The target is a SnoaL-like domain-containing protein from Pseudomonadota.

Target sequence: MVTTEHLDAYLNAMGNRHVEGLEAYMADNVILSSPIVPVPFEGKELVFQIVSRLLETIDDFELKLLFRDGADFVAVFTIKFGDHIIDGMDHMHLDDMGFIDSMTVAWRPLASVVAVQQKLAPKLGGKPMQLVPLE

Starting nanobody, numbered sequentially along the chain: QVQLVESGGGLVQAGGSLRLSCAASGSISGVTTMGWYRQAPGKERELVAAIVLEYGITYYADSVKGRFTISRDNAKNTVYLQMNSLKPEDTAVYYCAARNVRRRERYWGQGTQVTVSS

The two are predicted to dock like this:
């Protein structure tokens, strides 16, 4: 079995909202697939920045469950952001050294994900998005 | 193949400014992210700034935040690094890089020298 030392430390730091050193648990070539932007982000530096700005933006992160199959994990958690409560089920993969090399972020409900995106994107140099009716 | 051509390097006094350009050509349809790395003599190459081309999300190393700005011109397939308030420690060879995340590929330019005199 692959070691879970880095994953456990990462999830604990997320729950404590402690960003310092989080990049040490990631592979250099880590990929983050976000719940809104269809193009994944690659590279430890960029992914760490995104996670850091996320932790600055949200009010709380609480791990509920952790499922495992080999090197694949699903973390089930909640996020609080203002009046929004987000349910998350992130797929995370560990490389042979136990570093996180992939994170696929799945959050609901969509309106709350968009609300977080609106605050997060400007911190990353991106533009806020909104849901609009189809014509 | 993706070709990256850098320009804009040179010698500048401390406190001065330079603007680097990197034009991408070739099989660029899968390129999602472009950026600048730098390497000083005897040091490892480090990521300085990056931009996600379609979404404008940016990264800056702590050492350059507030002084450097990465931007893009998608019509010209070109990214720029505006470097202001330059310091002698910014002296390095600057390399343009591009990523194709789907293919797990990274492409490099030849590098351009930036020298900041005190």
């Amino acid at each position: 079995m692959v070691t879970t030392e880095h994953l456990d430390a990462y999830l604990n730091a997320m729950g404590n909202r402690h960003v310092e050193g989080l990049e040490a648990y990631m592979a250099d070539n880590v990929i983050l697939s976000s719940p809104i932007v269809p193009v994944p982000f690659e590279g430890k530096e960029l992914v760490f920045q995104i996670v850091s700005r996320l932790l600055e933006t949200i009010d709380d992160f609480e791990l509920k469950l952790l499922f495992r199959d080999g090197a694949d994990f699903v973390a089930v958690f909640t996020i609080k952001f203002g009046d929004h409560i987000i349910d998350g089920m992130d797929h995370m993969h560990l490389d042979d050294m136990g570093f996180i090399d992939s994170m696929t972020v799945a959050w609901r409900p969509l309106a709350s994900v968009v609300a977080v995106q609106q605050k997060l994107a400007p911190k990353l140099g991106g533009k806020p998005m909104q849901l609009v009716p189809l014509e | 193949q993706v070709q990256l051509v850098e320009s804009g390097g040179g010698l500048v006094q401390a406190g001065g400014s330079l603007r680097l350009s990197c034009a991408a050509s070739g099989s660029i349809s899968g390129v999602t992210t472009m950026g600048w790395y730098r390497q000083a003599p005897g040091k490892e190459r480090e990521l300085v700034a990056a931009i996600v081309l379609e979404y404008g999300i940016t990264y800056y190393a702590d050492s350059v935040k507030g002084r450097f700005t990465i931007s893009r011109d998608n019509a010209k397939n070109t990214v720029y690094l505006q470097m202001n308030s330059l310091k002698p420690e910014d002296t390095a060879v600057y390399y343009c890089a591009a990523r194709n995340v789907r293919r797990r590929e990274r492409y490099w330019g030849q590098g351009t020298q930036v020298t900041v005199s005190s």

All structures and binding outcomes here are computed predictions, with no experiment behind them.

The first variant makes the substitution Y59H in the nanobody's CDR2, where the tyrosine lies against E45, L46 and Q49 of a target helix. Predicted affinity falls sharply, and no reliable pose emerges. The smaller, more polar ring probably cannot cover the helix as tyrosine does.

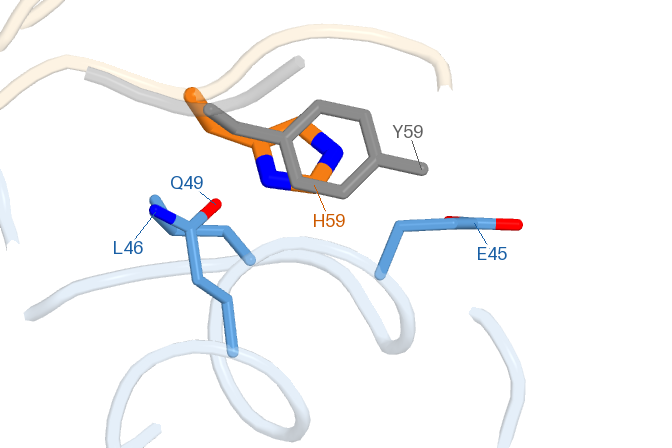
Y59H beside target E45, L46 and Q49, with the old side chain in gray, the new one in orange and target residues in blue. Throughout, dashed lines are the polar contacts of just the one model drawn; some don't hold up in repeat predictions, and the text doesn't count them.

Next door, T58Y replaces a threonine whose backbone hydrogen-bonds to target Q49 and to the backbone of target L124. Predicted affinity holds level, so the starting design stays. Both bonds survive, and the tyrosine adds a contact with target G125. This position seems to work through its main chain, leaving the side chain some freedom.

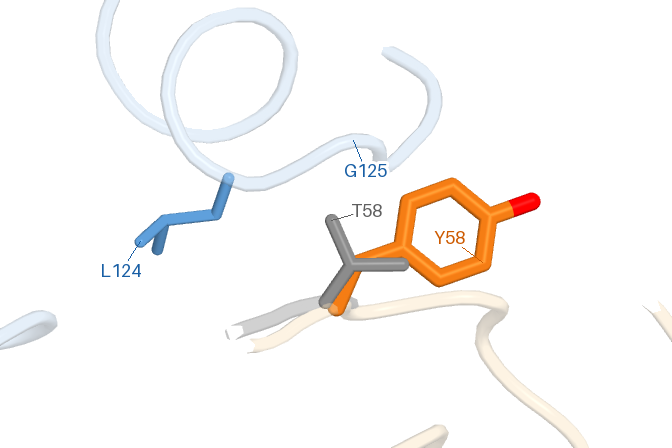
T58Y with target L124 and G125.

Y55W and I57Y enlarge two CDR2 residues together. Y55 rests on the target's V37, P38 and V39, and I57 on its F41 and L124. There is little change in predicted affinity, and the pair is not kept. W55 trades V39 for M129, while Y57 adds V37 and A121 to the isoleucine's contacts. This hydrophobic surface apparently accommodates larger rings without rewarding them, though the two effects could cancel.

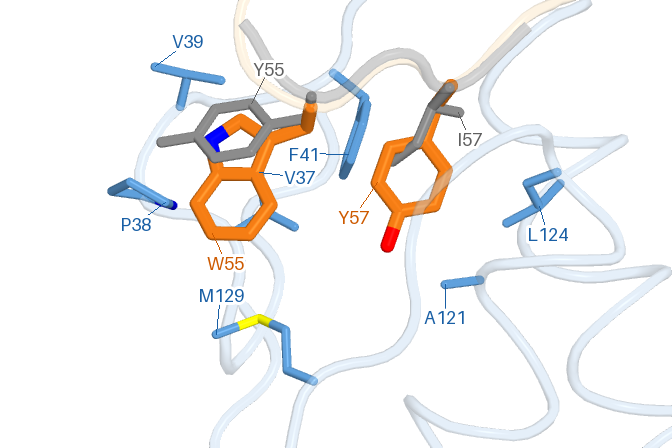
Y55W and I57Y with target V37, P38, V39, F41, A121, L124 and M129.

In CDR3, R99S comes with R106K. R99 packs against target E42 and forms a salt bridge with it, while R106 has no lasting contact with the target. Predicted affinity rises, making this the best design so far. S99 only grazes E42, and K106 stays clear of the target. Elsewhere in the loop, V101 gains target I31, and R102 meets target P40 and hydrogen-bonds to the backbone of P38. The loop may have settled differently, but neither substitution can be credited alone.

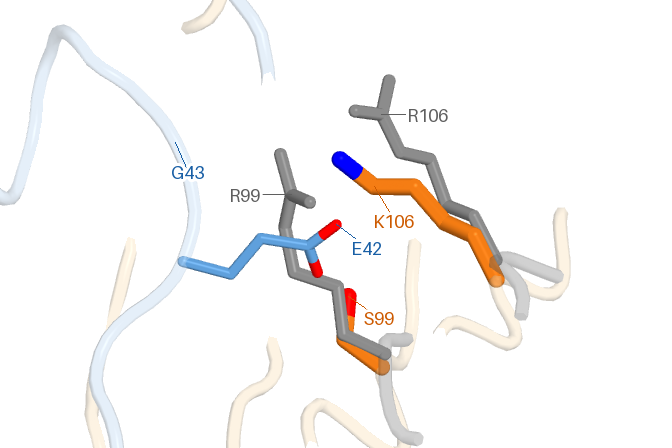
R99S and R106K, with target E42 and G43.

On that background, R104Y changes a CDR3 arginine that leans on target I31. The variant is dropped, as predicted affinity falls. The tyrosine finds no stable contact, perhaps because a rigid ring cannot follow the path of the long, flexible arginine.

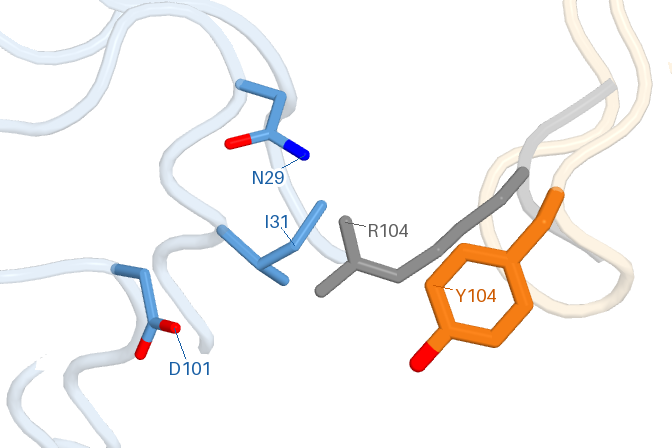
R104Y with target N29, I31 and D101.

V52M and S99H are tried together, the first at a CDR2 valine that touches target F41, the second at the serine that grazes target E42. Predicted affinity falls steeply, and the complex cannot be placed with confidence. Methionine may crowd F41, or histidine may fit poorly beside E42; this variant cannot separate the two.

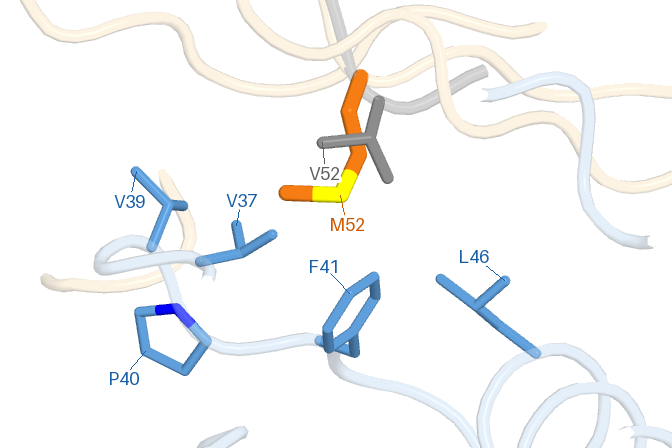
V52M with target V37, V39, P40, F41 and L46.

V101T alters the CDR3 valine that contacts the target's I31, P40 and E42. Predicted affinity rises sharply, and this becomes the best design so far. Threonine gives up I31 but keeps P40 and E42, and it adds a hydrogen bond to the P40 backbone. Nearby, R102 now touches target V39, and R104 hydrogen-bonds to the backbone of target D101. The likely explanation is that threonine keeps valine's branched shape while offering a hydroxyl to the target's main chain, steadying the loop.

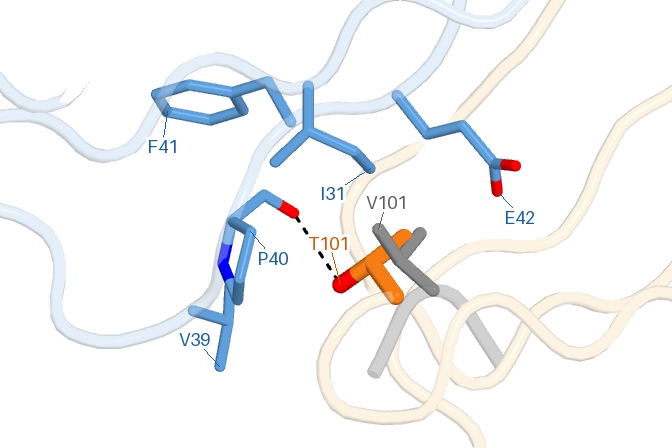
V101T with target I31, V39, P40, F41 and E42.

V52A shortens the nanobody valine that sits against target F41. The result is a large fall in predicted affinity, with no dependable pose. Alanine probably leaves a gap beside the phenyl ring. Together with the methionine variant, this suggests a site sized for valine, although only the alanine is tested alone.

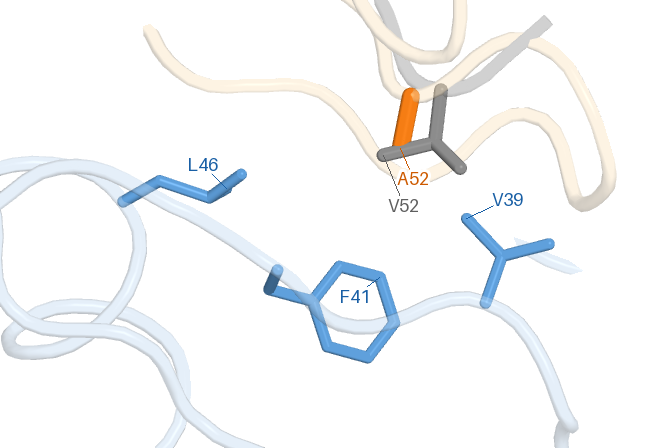
V52A with target V39, F41 and L46.

Y59R puts a positive charge in place of the tyrosine covering target E45, L46 and Q49. Predicted affinity falls a long way, and the binding mode becomes uncertain. Arginine could in principle pair with E45, but that evidently does not compensate for losing a broad ring over L46.

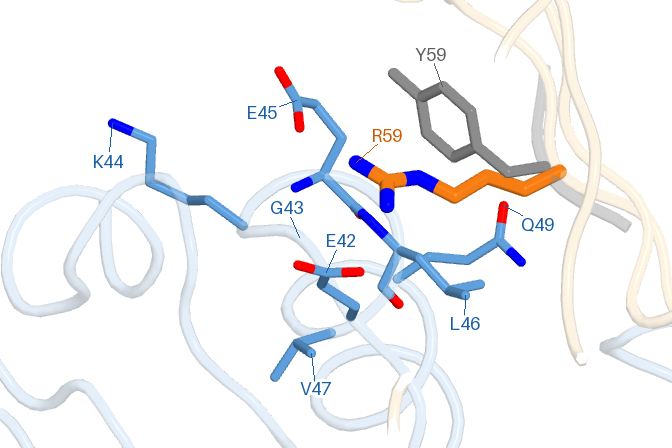
Y59R, laid onto the earlier design's pose, with target E42 through V47 and Q49.

T58R and Y59K change both the threonine whose backbone bonds to target Q49 and L124 and the neighboring tyrosine on the helix. Here too predicted affinity falls heavily, and no convincing complex forms. Losing the tyrosine could be enough to explain this, so it says little about arginine at position 58.

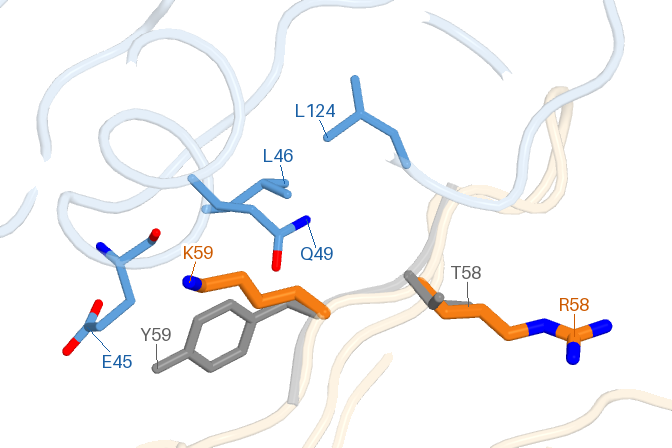
T58R and Y59K, laid onto the earlier design's pose, with target E45, L46, Q49 and L124.

T32L in CDR1 is paired with G56T in CDR2. T32 touches target V39, and G56 just brushes the target's L124, G125 and G126. A large fall in predicted affinity follows, without a trustworthy pose. Both substitutions add bulk, and glycine may also permit a turn that threonine strains, but either could be responsible.

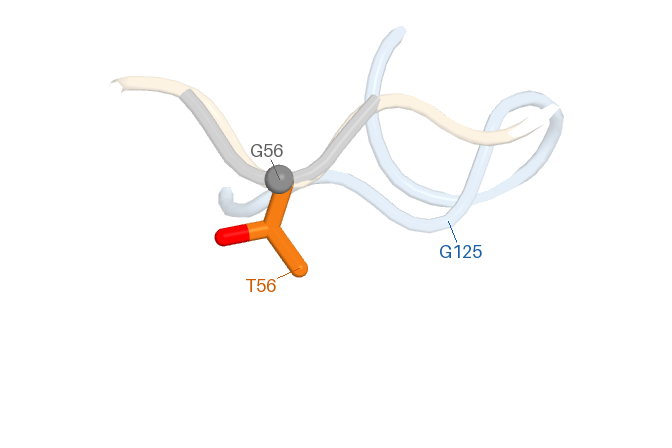
G56T with target G125.

R102A trims the CDR3 arginine that lies along target V39 and P40 and hydrogen-bonds to the P38 backbone. Predicted affinity falls markedly. Alanine makes no steady contact, and the bond from R104 to the backbone of target D101 disappears too. R102 therefore seems both to grip the target and to help position its own loop.

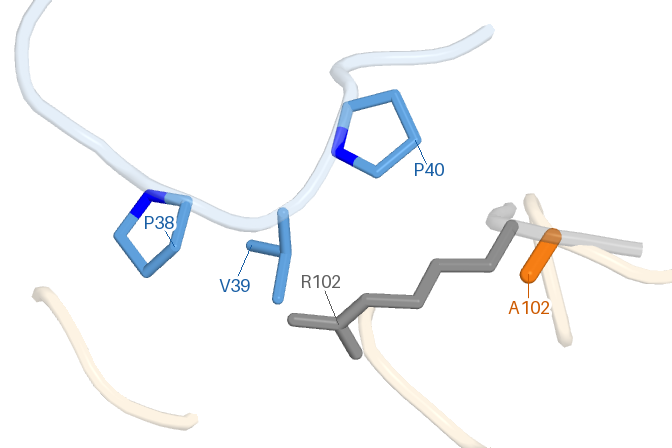
R102A with target P38, V39 and P40.

T101D exchanges the nanobody threonine that contacts target P40 and E42, and bonds to the P40 backbone, for an acid. Predicted affinity falls drastically, leaving no reliable pose. Aspartate has no hydroxyl to donate to a backbone carbonyl, and its charge probably repels E42.

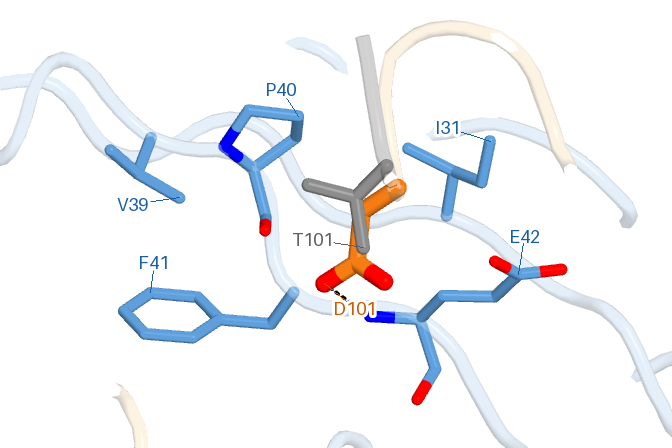
T101D with target I31, V39, P40, F41 and E42.

S99R returns the original arginine to the CDR3 position where serine scarcely reaches target E42. With it, predicted affinity rises, and the variant takes over as the best design so far. The packing and salt bridge with E42 are restored, which likely accounts for the gain. The earlier benefit of R99S with R106K thus probably did not come from removing the arginine, though position 101 has changed since then.

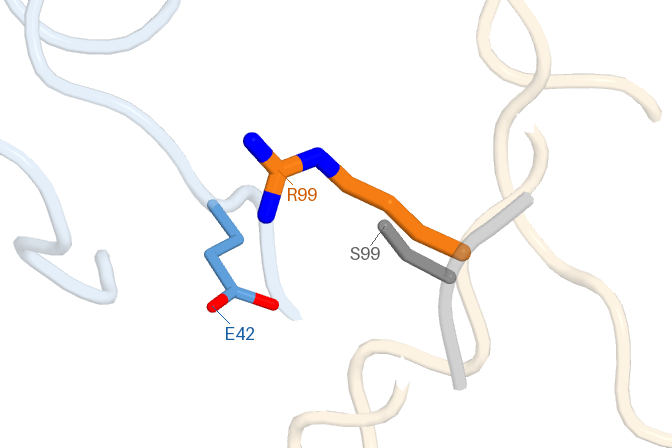
S99R with target E42.

Y59L offers a nonaromatic, hydrophobic replacement for the tyrosine on target E45, L46 and Q49. Predicted affinity falls by a wide margin. Leucine reaches the same residues, but the hydrogen bond from the nanobody's T58 backbone to Q49 is lost. Since histidine and arginine also fare poorly, the tyrosine's size and shape may be what seats CDR2 on the helix.

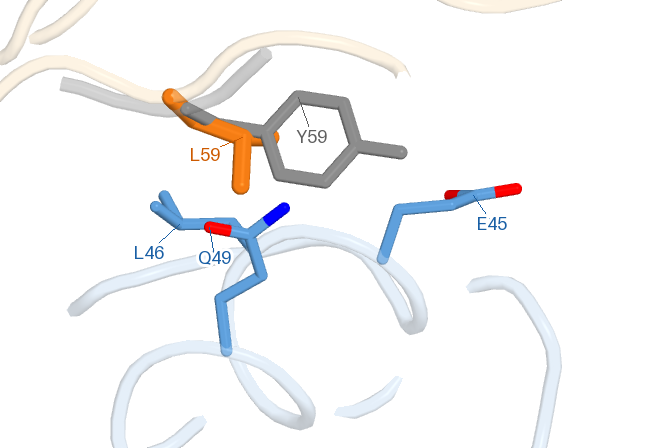
Y59L with target E45, L46 and Q49.

T101D is tried again, now with R99 present, replacing the threonine that bonds to the target's P40 backbone and touches E42. Once more predicted affinity falls steeply and the pose is unresolved. The nearby arginine evidently cannot offset the lost hydroxyl or the added negative charge.

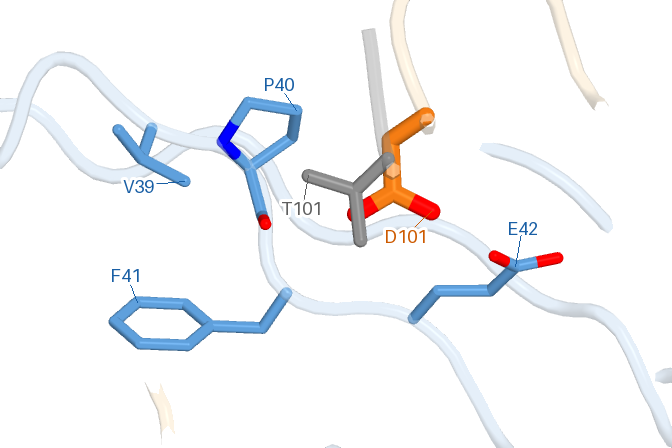
T101D with target V39, P40, F41 and E42.

The best design overall is the one that regains R99. It differs from the start only by V101T and R106K, and it has a confidently modelled interface and much higher predicted affinity.

Final sequence: QVQLVESGGGLVQAGGSLRLSCAASGSISGVTTMGWYRQAPGKERELVAAIVLEYGITYYADSVKGRFTISRDNAKNTVYLQMNSLKPEDTAVYYCAARNTRRREKYWGQGTQVTVSS

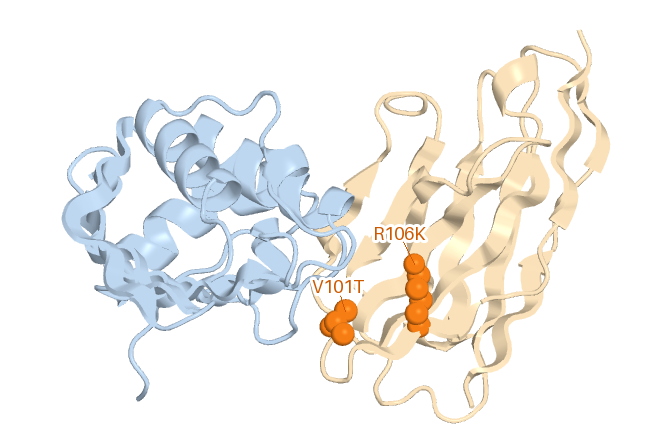
The final complex, with the target in pale blue, the nanobody in pale orange and the side chains that differ from the start as orange spheres.

The predictions favor a binder that covers the target's V37 to E42 loop and the adjoining helix. In CDR2, that means tyrosine at 59 over E45, L46 and Q49, valine at 52 against F41, and a backbone at 58 free to bond with Q49 and L124. Positions 55 and 57 suit hydrophobic or aromatic side chains, with no evident gain from extra size.

In CDR3, they favor arginine at 99 to pair with target E42, threonine at 101 to bond to the P40 backbone, and arginine at 102 along V39 and P40. Arginine at 104 rests on target I31 and, in the final design, bonds to the backbones of target N29 and D101. K106 is carried along with no demonstrated role.

The changes to avoid are replacing Y59, shrinking V52 or R102, putting tyrosine at 104, and placing an acid at 101 beside target E42. Added bulk at 32, 52 or 56 is also suspect, though each is seen only alongside another substitution.